An acidic protein surface with greasy patches sets a binder an awkward chemical problem: it has to cover the hydrocarbon while finding partners, or leaving water, for the charges and exposed backbone next door. The site here, on a bacterial (2Fe-2S) ferredoxin domain-containing protein, is of this kind. A helix ending in I106, V107 and G108 runs into a loop of G109, V110 and I111, with Y26 and several carboxylates nearby. Every gain, loss or tie described below is a computational estimate, as is every structure, and none has been measured.

The target sequence: MNLDELRKLREKGQREMMQRSDKAQYRIVVGMGTSGIAAGAREVLRTFIEEVNSRNIKDVVVMQTGEKGYSSKEPVVEVFTHEEKEPVVYGNINPEKAQRIVTEHIVGGVIVEDYQVIFGD

The starting binder, a nanobody: QVQLVESGGGLVQAGGSLRLSCAASGITLSDSNLGWYRQAPGKERELVAGINLIRNSIYYADSVKGRFTISRDNAKNTVYLQMNSLKPEDTAVYYCAAPPTPNGVYQYWGQGTQVTVSS

The predicted pose of the binder on its target:
Amino acid sequence: MNLDELRKLREKGQREMMQRSDKAQYRIVVGMGTSGIAAGAREVLRTFIEEVNSRNIKDVVVMQTGEKGYSSKEPVVEVFTHEEKEPVVYGNINPEKAQRIVTEHIVGGVIVEDYQVIFGD
Amino acid sequence: QVQLVESGGGLVQAGGSLRLSCAASGITLSDSNLGWYRQAPGKERELVAGINLIRNSIYYADSVKGRFTISRDNAKNTVYLQMNSLKPEDTAVYYCAAPPTPNGVYQYWGQGTQVTVSS
Repeated sequence: MNLDELRKLREKGQREMMQRSDKAQYRIVVGMGTSGIAAGAREVLRTFIEEVNSRNIKDVVVMQTGEKGYSSKEPVVEVFTHEEKEPVVYGNINPEKAQRIVTEHIVGGVIVEDYQVIFGD
Repeated sequence: QVQLVESGGGLVQAGGSLRLSCAASGITLSDSNLGWYRQAPGKERELVAGINLIRNSIYYADSVKGRFTISRDNAKNTVYLQMNSLKPEDTAVYYCAAPPTPNGVYQYWGQGTQVTVSS
């Protein structure tokens, strides 16, 4: 590898990192309140991170929040697009359902309606 | 009114081919994500192919990779599923689903089209 090729690889890597941080197309937010954690939210969070990484998905950010969810619907996962204020809200999520959300929603582009919940009140 | 209408199903022998169509009215499929699902009796619904315009990605389930191809005809506002080398295990009702925009938080479904693959 010559110096020009090395420079181009370095510039490409920097550009891809900046594009990922500025251009995240989805945010996956796992509710990590006390009742959410008791219902398994840590395992759900870990599964999302592992799935996104193992599939080399670079335009998705996985986050957590301390905000309360509905206790009967926890773990709650919200999926936002970059431009949208309203998320798709999923409830009663476990690691297997998290994998399906990555497969169908993030990769496939469609909503996993079987897991979708409506916030009441 | 949004409508999705599947067509192209039928009875075919194993090894044969079918092309399914999902024609849309009320939404523009060139601006929308779309998924092809299938459901066999007594089984859960399975996503077999999908187009995610937000990520510029195409999904295929492992069970159909290399045999099924998703494509679009924007002039006809139609998405296709080309199904080759069909197996009896592909027997199912096939549905298309699309949110009204790629950012949508709900989606529309077609009525389904039956595919039956005989051995």

Residues are numbered sequentially along each chain, without an antibody numbering scheme. The binder's CDR2 lies against target Y26 and the end of the helix, N33 of CDR1 meets target G109, and CDR3 reaches target V88, I111 and E113. Framework residues Y37 and L47 rest on target V110. Substitutions are always in the binder, and each mutant is built from and compared with the reference, the best design so far.

What happens if G50E in CDR2 is combined with G104V and Q107N in CDR3?

Result: The mutant scores far below the reference, and no reliable pose emerges. Binder G50 only grazes target G108, and binder G104 grazes target V88 and I111, so new side chains may lack room. Binder Q107 hydrogen-bonds to the backbone of target I111, which a shorter amide might not reach. Any of the three could be responsible.

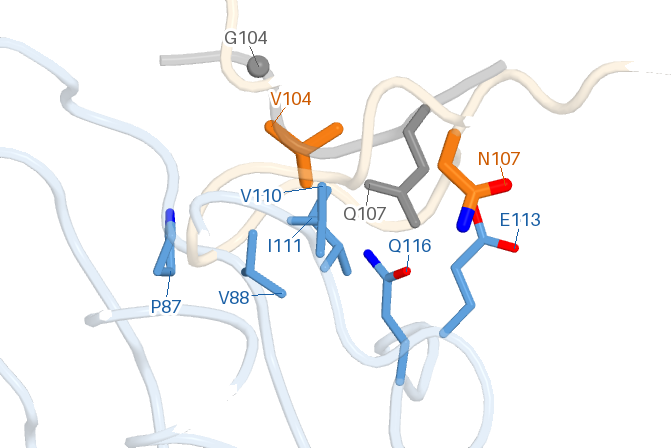
Q107N and G104V overlaid on the reference pose near target V88, I111 and E113, with old side chains gray, new ones orange and target residues blue. These views use one predicted model apiece and draw its polar contacts as dashes; some don't hold up in repeat predictions, and the text doesn't count them.

How does reversing a charge in CDR2, with R55D, affect the complex?

Result: It is predicted to impair binding severely, leaving no dependable pose. Binder R55 forms a salt bridge with target D59 and lies against target Y26, I57 and I106. Aspartate would bring a like charge toward that carboxylate and offer little hydrocarbon to the other three, which probably makes it a poor fit on both counts.

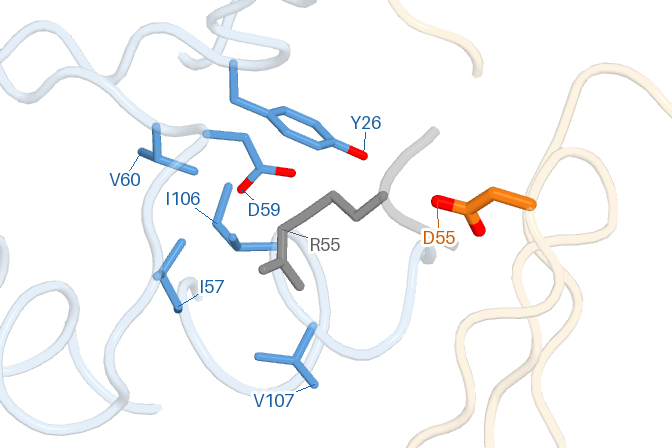
R55D overlaid on the reference pose beside target Y26, D59 and I106.

What does G35I do at the end of CDR1?

Result: This substitution is expected to hurt badly, and the mutant cannot be placed with confidence. Binder G35 makes only slight contact with target V110. Isoleucine would suit valine chemically, so the likelier trouble is space: a light touch by glycine need not mean there is a cavity to fill.

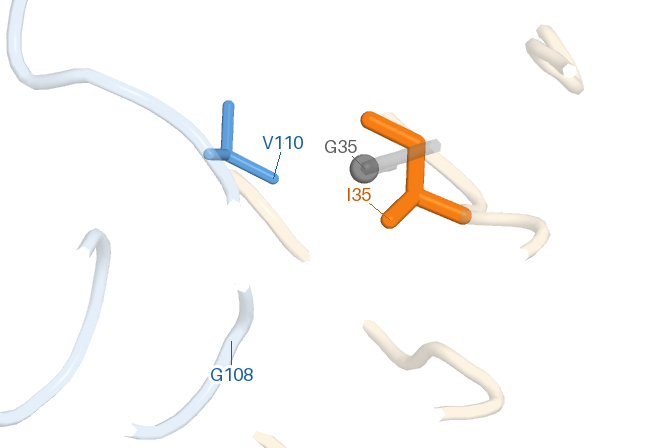
G35I near target G108 and V110.

And N33Q, N52R and P99D together, one in each CDR?

Result: The trio scores far lower, with no trustworthy pose. In the reference, binder N33 hydrogen-bonds to the backbone of target G109, which binder P99 brushes, while binder N52 bonds to target Y26 and the backbone of target I106. Such bonds need precise distances and longer side chains may overshoot, though the three effects cannot be separated.

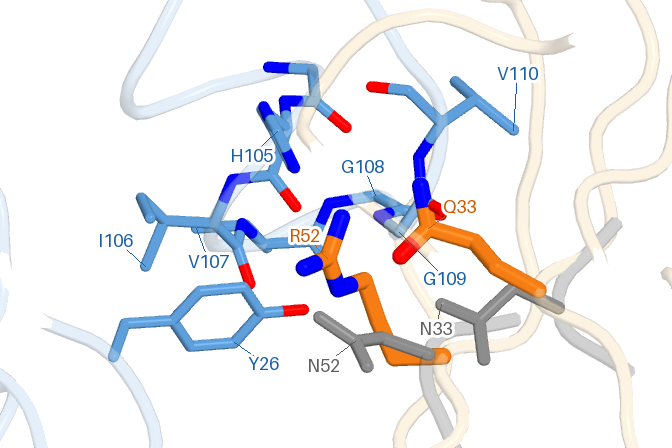
N52R and N33Q overlaid on the reference pose near target Y26, I106 and G109.

What follows from R55L, which trades a charge for a hydrocarbon?

Result: R55L is predicted to improve binding, and this mutant becomes the reference. The salt bridge to target D59 goes, but leucine keeps contact with target Y26 and I106 and adds target Q25 and V60. Elsewhere, binder I51 gains a backbone-to-backbone hydrogen bond with target G108 and binder N52 settles against target Y26, although binder E44 comes near the like charge of target D114.

Taken with the aspartate mutant, this suggests that position 55 faces a mostly hydrophobic patch. An exposed salt bridge competes with water and can be worth less than a snug nonpolar contact.

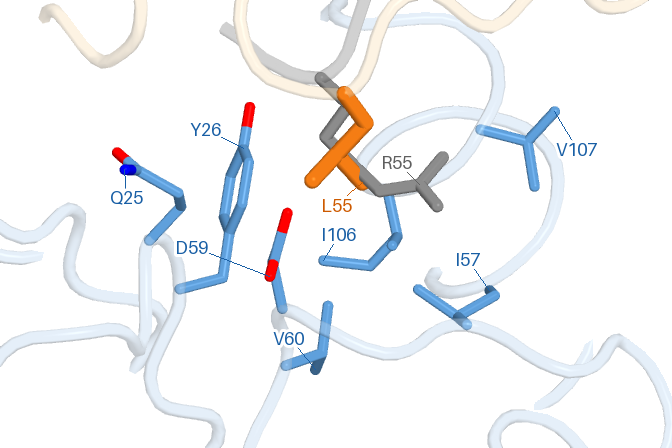
R55L among target Q25, Y26, D59, V60 and I106.

How much does V105T matter, given that it swaps a CDR3 methyl for a hydroxyl?

Result: The mutant falls far below the reference in score. Binder V105 rests on target V88 and makes a backbone hydrogen bond to target Q116. Threonine keeps neither, only skimming target E113 and Q116, and binder Q107 loses its packing on target E113. The two side chains have nearly the same shape, so polarity is the likely cause.

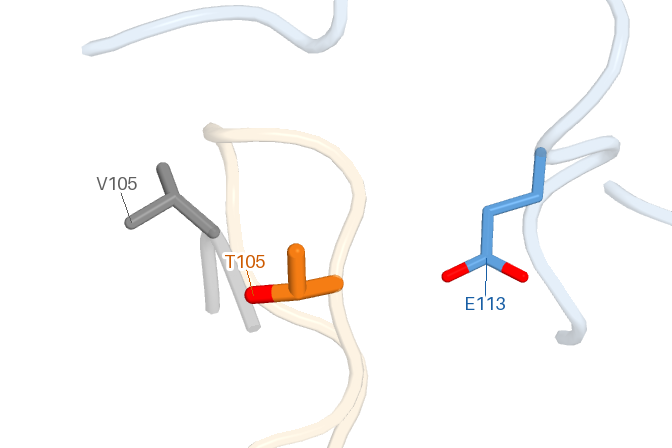
V105T near target E113, with the old binder overlaid on the new pose.

Where do S57Y and Y59T in CDR2, plus P102G in CDR3, take the design?

Result: They are expected to hurt considerably. Tyrosine at 57 still touches target V107 but lacks serine's hydrogen bond to its backbone, and threonine at 59 keeps target V107 while losing target T103. Position 102 remains marginal, brushing target E84 instead of Y26. The bond from binder I51 to target G108 also disappears.

Binder Y37 gains a hydrogen bond to target E104, and binder E44 a salt bridge to target R100. These apparently cannot make up for a looser hold on the end of the helix.

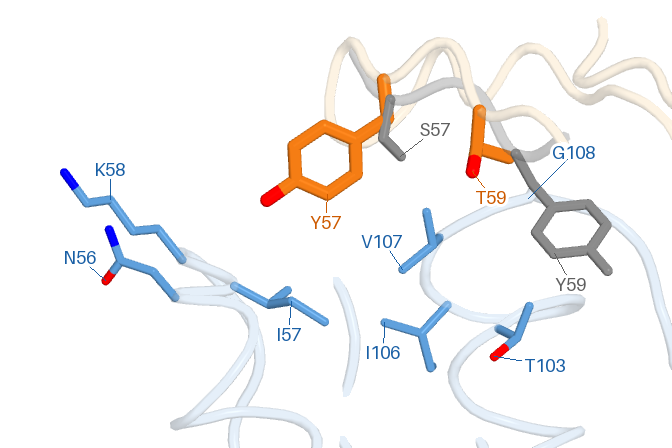
S57Y and Y59T beside target T103, V107 and G108.

What about G50R alongside T101Q and Y106M in CDR3?

Result: A large impairment of binding is predicted, without a credible pose. Binder T101 has no stable target contact, and binder Y106 only skims target I111. Arginine at 50, crowded toward target G108, is a natural suspect, but the CDR3 substitutions could also reshape their loop.

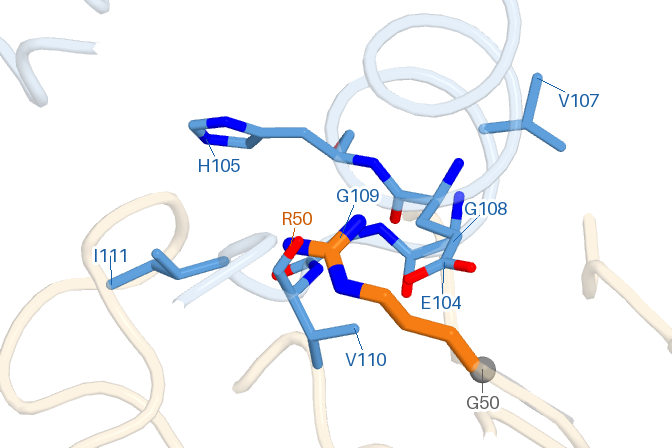
G50R overlaid on the reference pose near target G108, G109 and V110.

How does a flexible, charged side chain fare in G35K?

Result: It scores far below glycine, and the pose is unresolved. Lysine would put both bulk and charge beside target V110. Since branched, nonpolar isoleucine also does badly here, size is the simplest shared explanation.

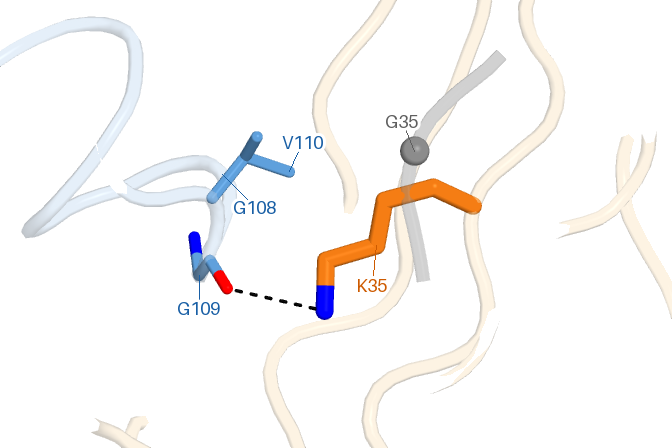
G35K near target G108, G109 and V110.

What comes of I54L and S57T in CDR2 with P102R in CDR3?

Result: The combination is expected to help, and all three substitutions are carried into the reference. Leucine at 54 keeps target Q25 and Y26 and also reaches target T81. Threonine at 57 retains the packing and backbone hydrogen bond at target V107, while arginine at 102 only grazes target Y26 and T81.

Binder N103 now hydrogen-bonds to target T81, and binder V105 meets target P87. A closer fit around target T81 may explain the gain, but no single substitution can be credited.

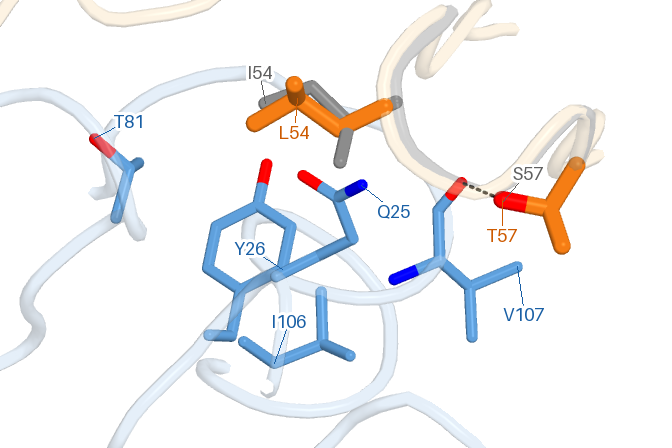
I54L and S57T near target Q25, Y26, T81 and V107.

What if D31N in CDR1 joins V105T and Y106I in CDR3?

Result: This mutant scores below the reference. Position 31 has no lasting target contact in either form, and position 106 loses its faint touch on target I111. Threonine at 105 makes a backbone hydrogen bond to target Q116 but gives up valine's packing on target P87 and V88, and binder N103 loses its bond to target T81. This fits a nonpolar preference at 105, without isolating it.

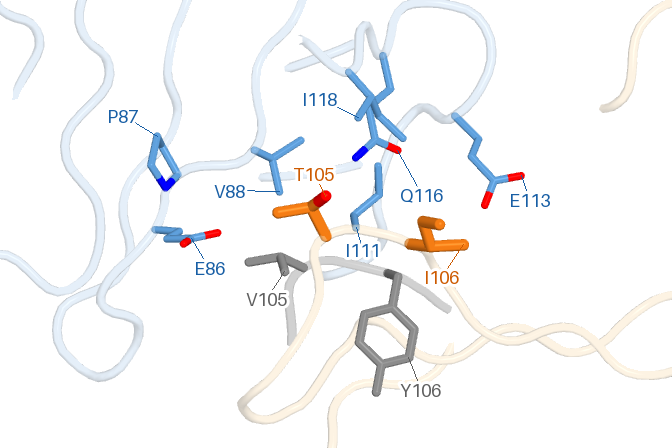
V105T and Y106I near target P87, V88, I111 and Q116.

How do N33K, G35D and N52S behave as a set?

Result: They are predicted to impair binding greatly, and no convincing pose is found. Both asparagines that bond to the target backbone, at G109 and I106, are replaced at once, one by something longer and one by something shorter. Aspartate at 35 also brings a charge toward target V110. Each is a plausible cause.

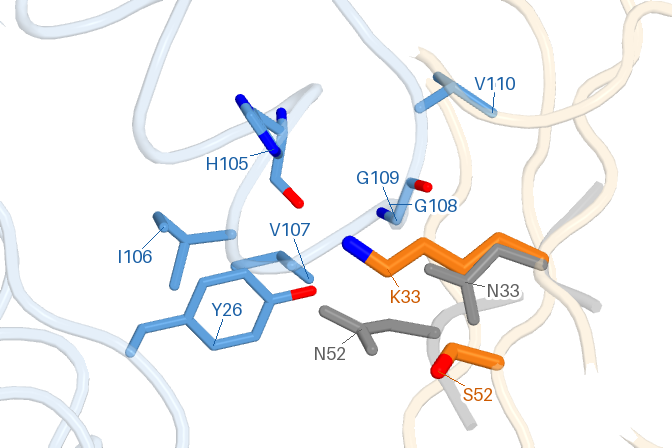
N52S and N33K overlaid on the reference pose near target Y26, I106 and G109.

What is the effect of I58T, at a CDR2 residue that just brushes target V107?

Result: It is expected to hurt a great deal. Threonine still grazes target V107, and now G108, so its own contacts do not explain the drop. Farther off, binder Y37 leaves target V110 and binder L54 leaves target Q25 and T81, while binder Y59 picks up target E104. Isoleucine may help hold CDR2 in shape.

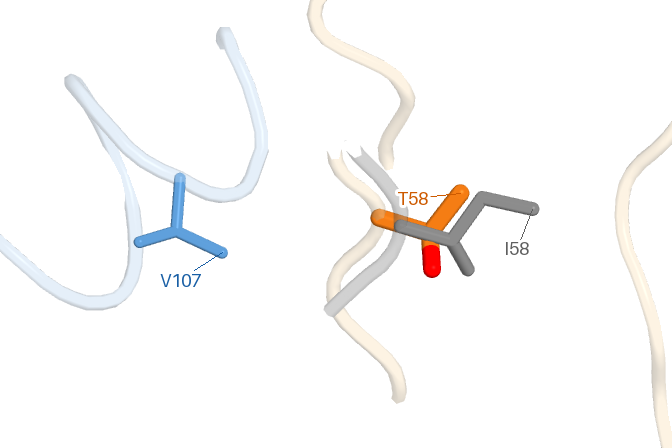
I58T beside target V107.

What do three conservative substitutions, L34M, G35A and T57S, add up to?

Result: The score drops below the reference, and the pose shifts. Serine at 57 makes the same contacts with target V107 as threonine, alanine at 35 still skims target V110, and position 34 loses its light contacts with target G108 and V110. Binder N33 comes away from target G109, and binder Y37 from target V110.

New contacts, including a salt bridge from binder R102 to target E84, seem not to compensate. The added methyl at 35 may nudge the surfaces apart, although it is not tested alone.

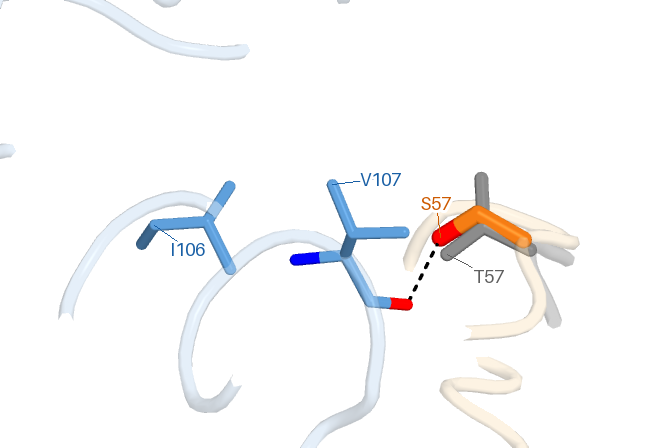
T57S beside target I106 and V107.

What happens when Q107E turns a CDR3 amide into a carboxylate?

Result: Predicted binding is sharply impaired. Binder Q107 hydrogen-bonds to the backbone of target I111 and lies against target I111 and E113, whereas glutamate holds no stable contact. It lacks the amide's hydrogen-bond donor and is probably repelled by target E113. Binder N33 and Y37 lose packing too, and binder N103 trades its bond to target T81 for bonds to target H105 and the V79 backbone.

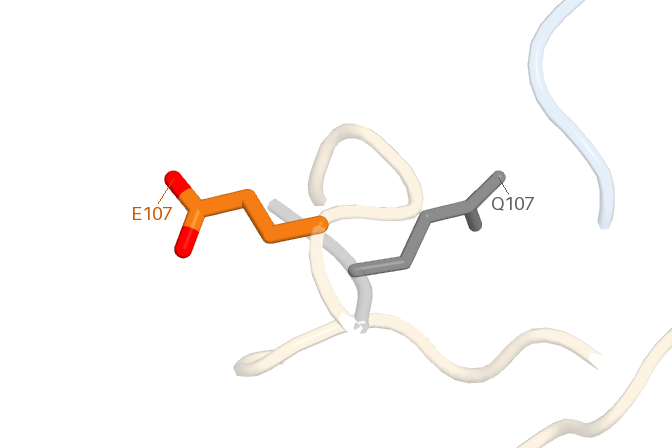
Q107E with the old binder overlaid on the new pose, and no target residue close enough to draw.

How does the site respond to G50Y, Y59V and Q107T?

Result: The mutant scores well below the reference, a large drop with no settled pose. It puts a ring where glycine faces target G108, removes the ring covering target T103, V107 and G108, and shortens the side chain that reaches the backbone of target I111. Their separate costs are unknown.

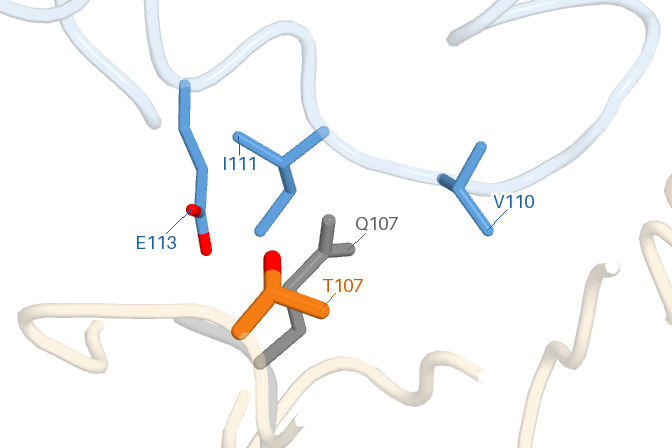
Q107T overlaid on the reference pose near target V110, I111 and E113.

What about G50K, I51L and L54R, all in CDR2?

Result: These are expected to hurt heavily, and the binder has no well-defined placement. Lysine may crowd target G108, and arginine puts a charge where leucine covers target Q25, Y26 and T81. Binder I51 bonds to target G108 through its backbone, which leucine could in principle still do. Blame cannot be assigned to any one of them.

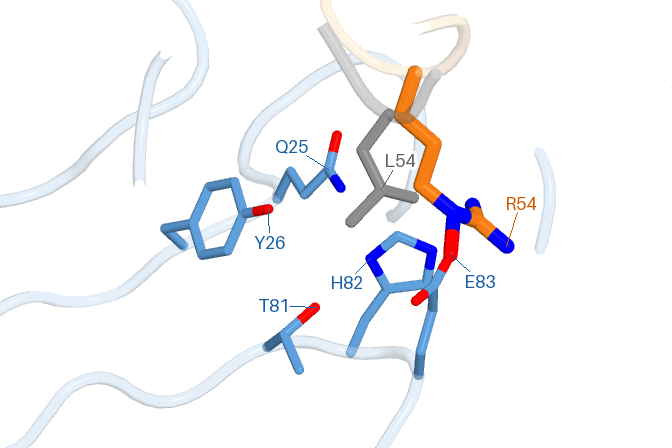
L54R near target Q25, Y26 and T81.

The best design overall carries I54L, R55L, S57T and P102R. It scores above the starting nanobody, and its interface is modelled with confidence.

Its sequence: QVQLVESGGGLVQAGGSLRLSCAASGITLSDSNLGWYRQAPGKERELVAGINLLLNTIYYADSVKGRFTISRDNAKNTVYLQMNSLKPEDTAVYYCAAPPTRNGVYQYWGQGTQVTVSS

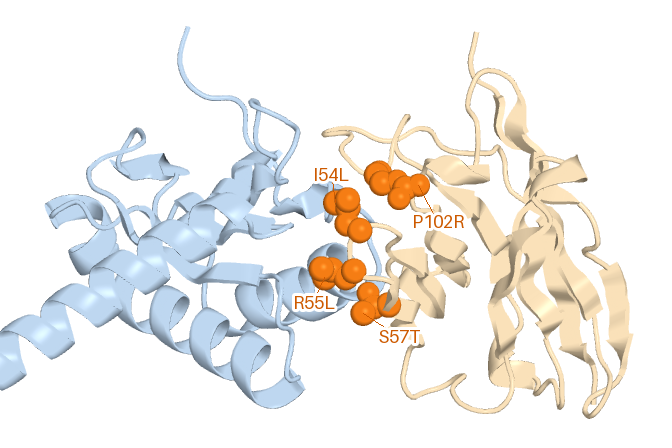
The final complex, with the target pale blue, the binder pale orange and side chains that differ from the start shown as orange spheres.

What, then, does this target want from a binder? The predictions favor a close fit along target I106 to I111, held by hydrogen bonds to its backbone from binder N33, N52, T57 and Q107 and from the main chain of binder I51. That means neutral polar side chains of suitable reach, with the clearest evidence for glutamine over glutamate at 107. They also favor keeping glycine at 35 and probably at 50, although 50 is only ever changed in combination.

Around this core, the predictions favor nonpolar cover: leucine at 55 against target Y26, V60 and I106, and valine at 105 against target P87 and V88, with isoleucine at 58 perhaps supporting CDR2. Binder L54 and N103 meet target T81, Y59 covers the helix, Y37 and L47 rest on target V110, and W109 meets target E113, though none of these is tested alone. The changes to avoid are acids facing target D59 or E113, bulk at the two glycines, and threonine at 58 or 105. Acidic as this surface is, the predictions favor shape and backbone hydrogen bonds over added salt bridges.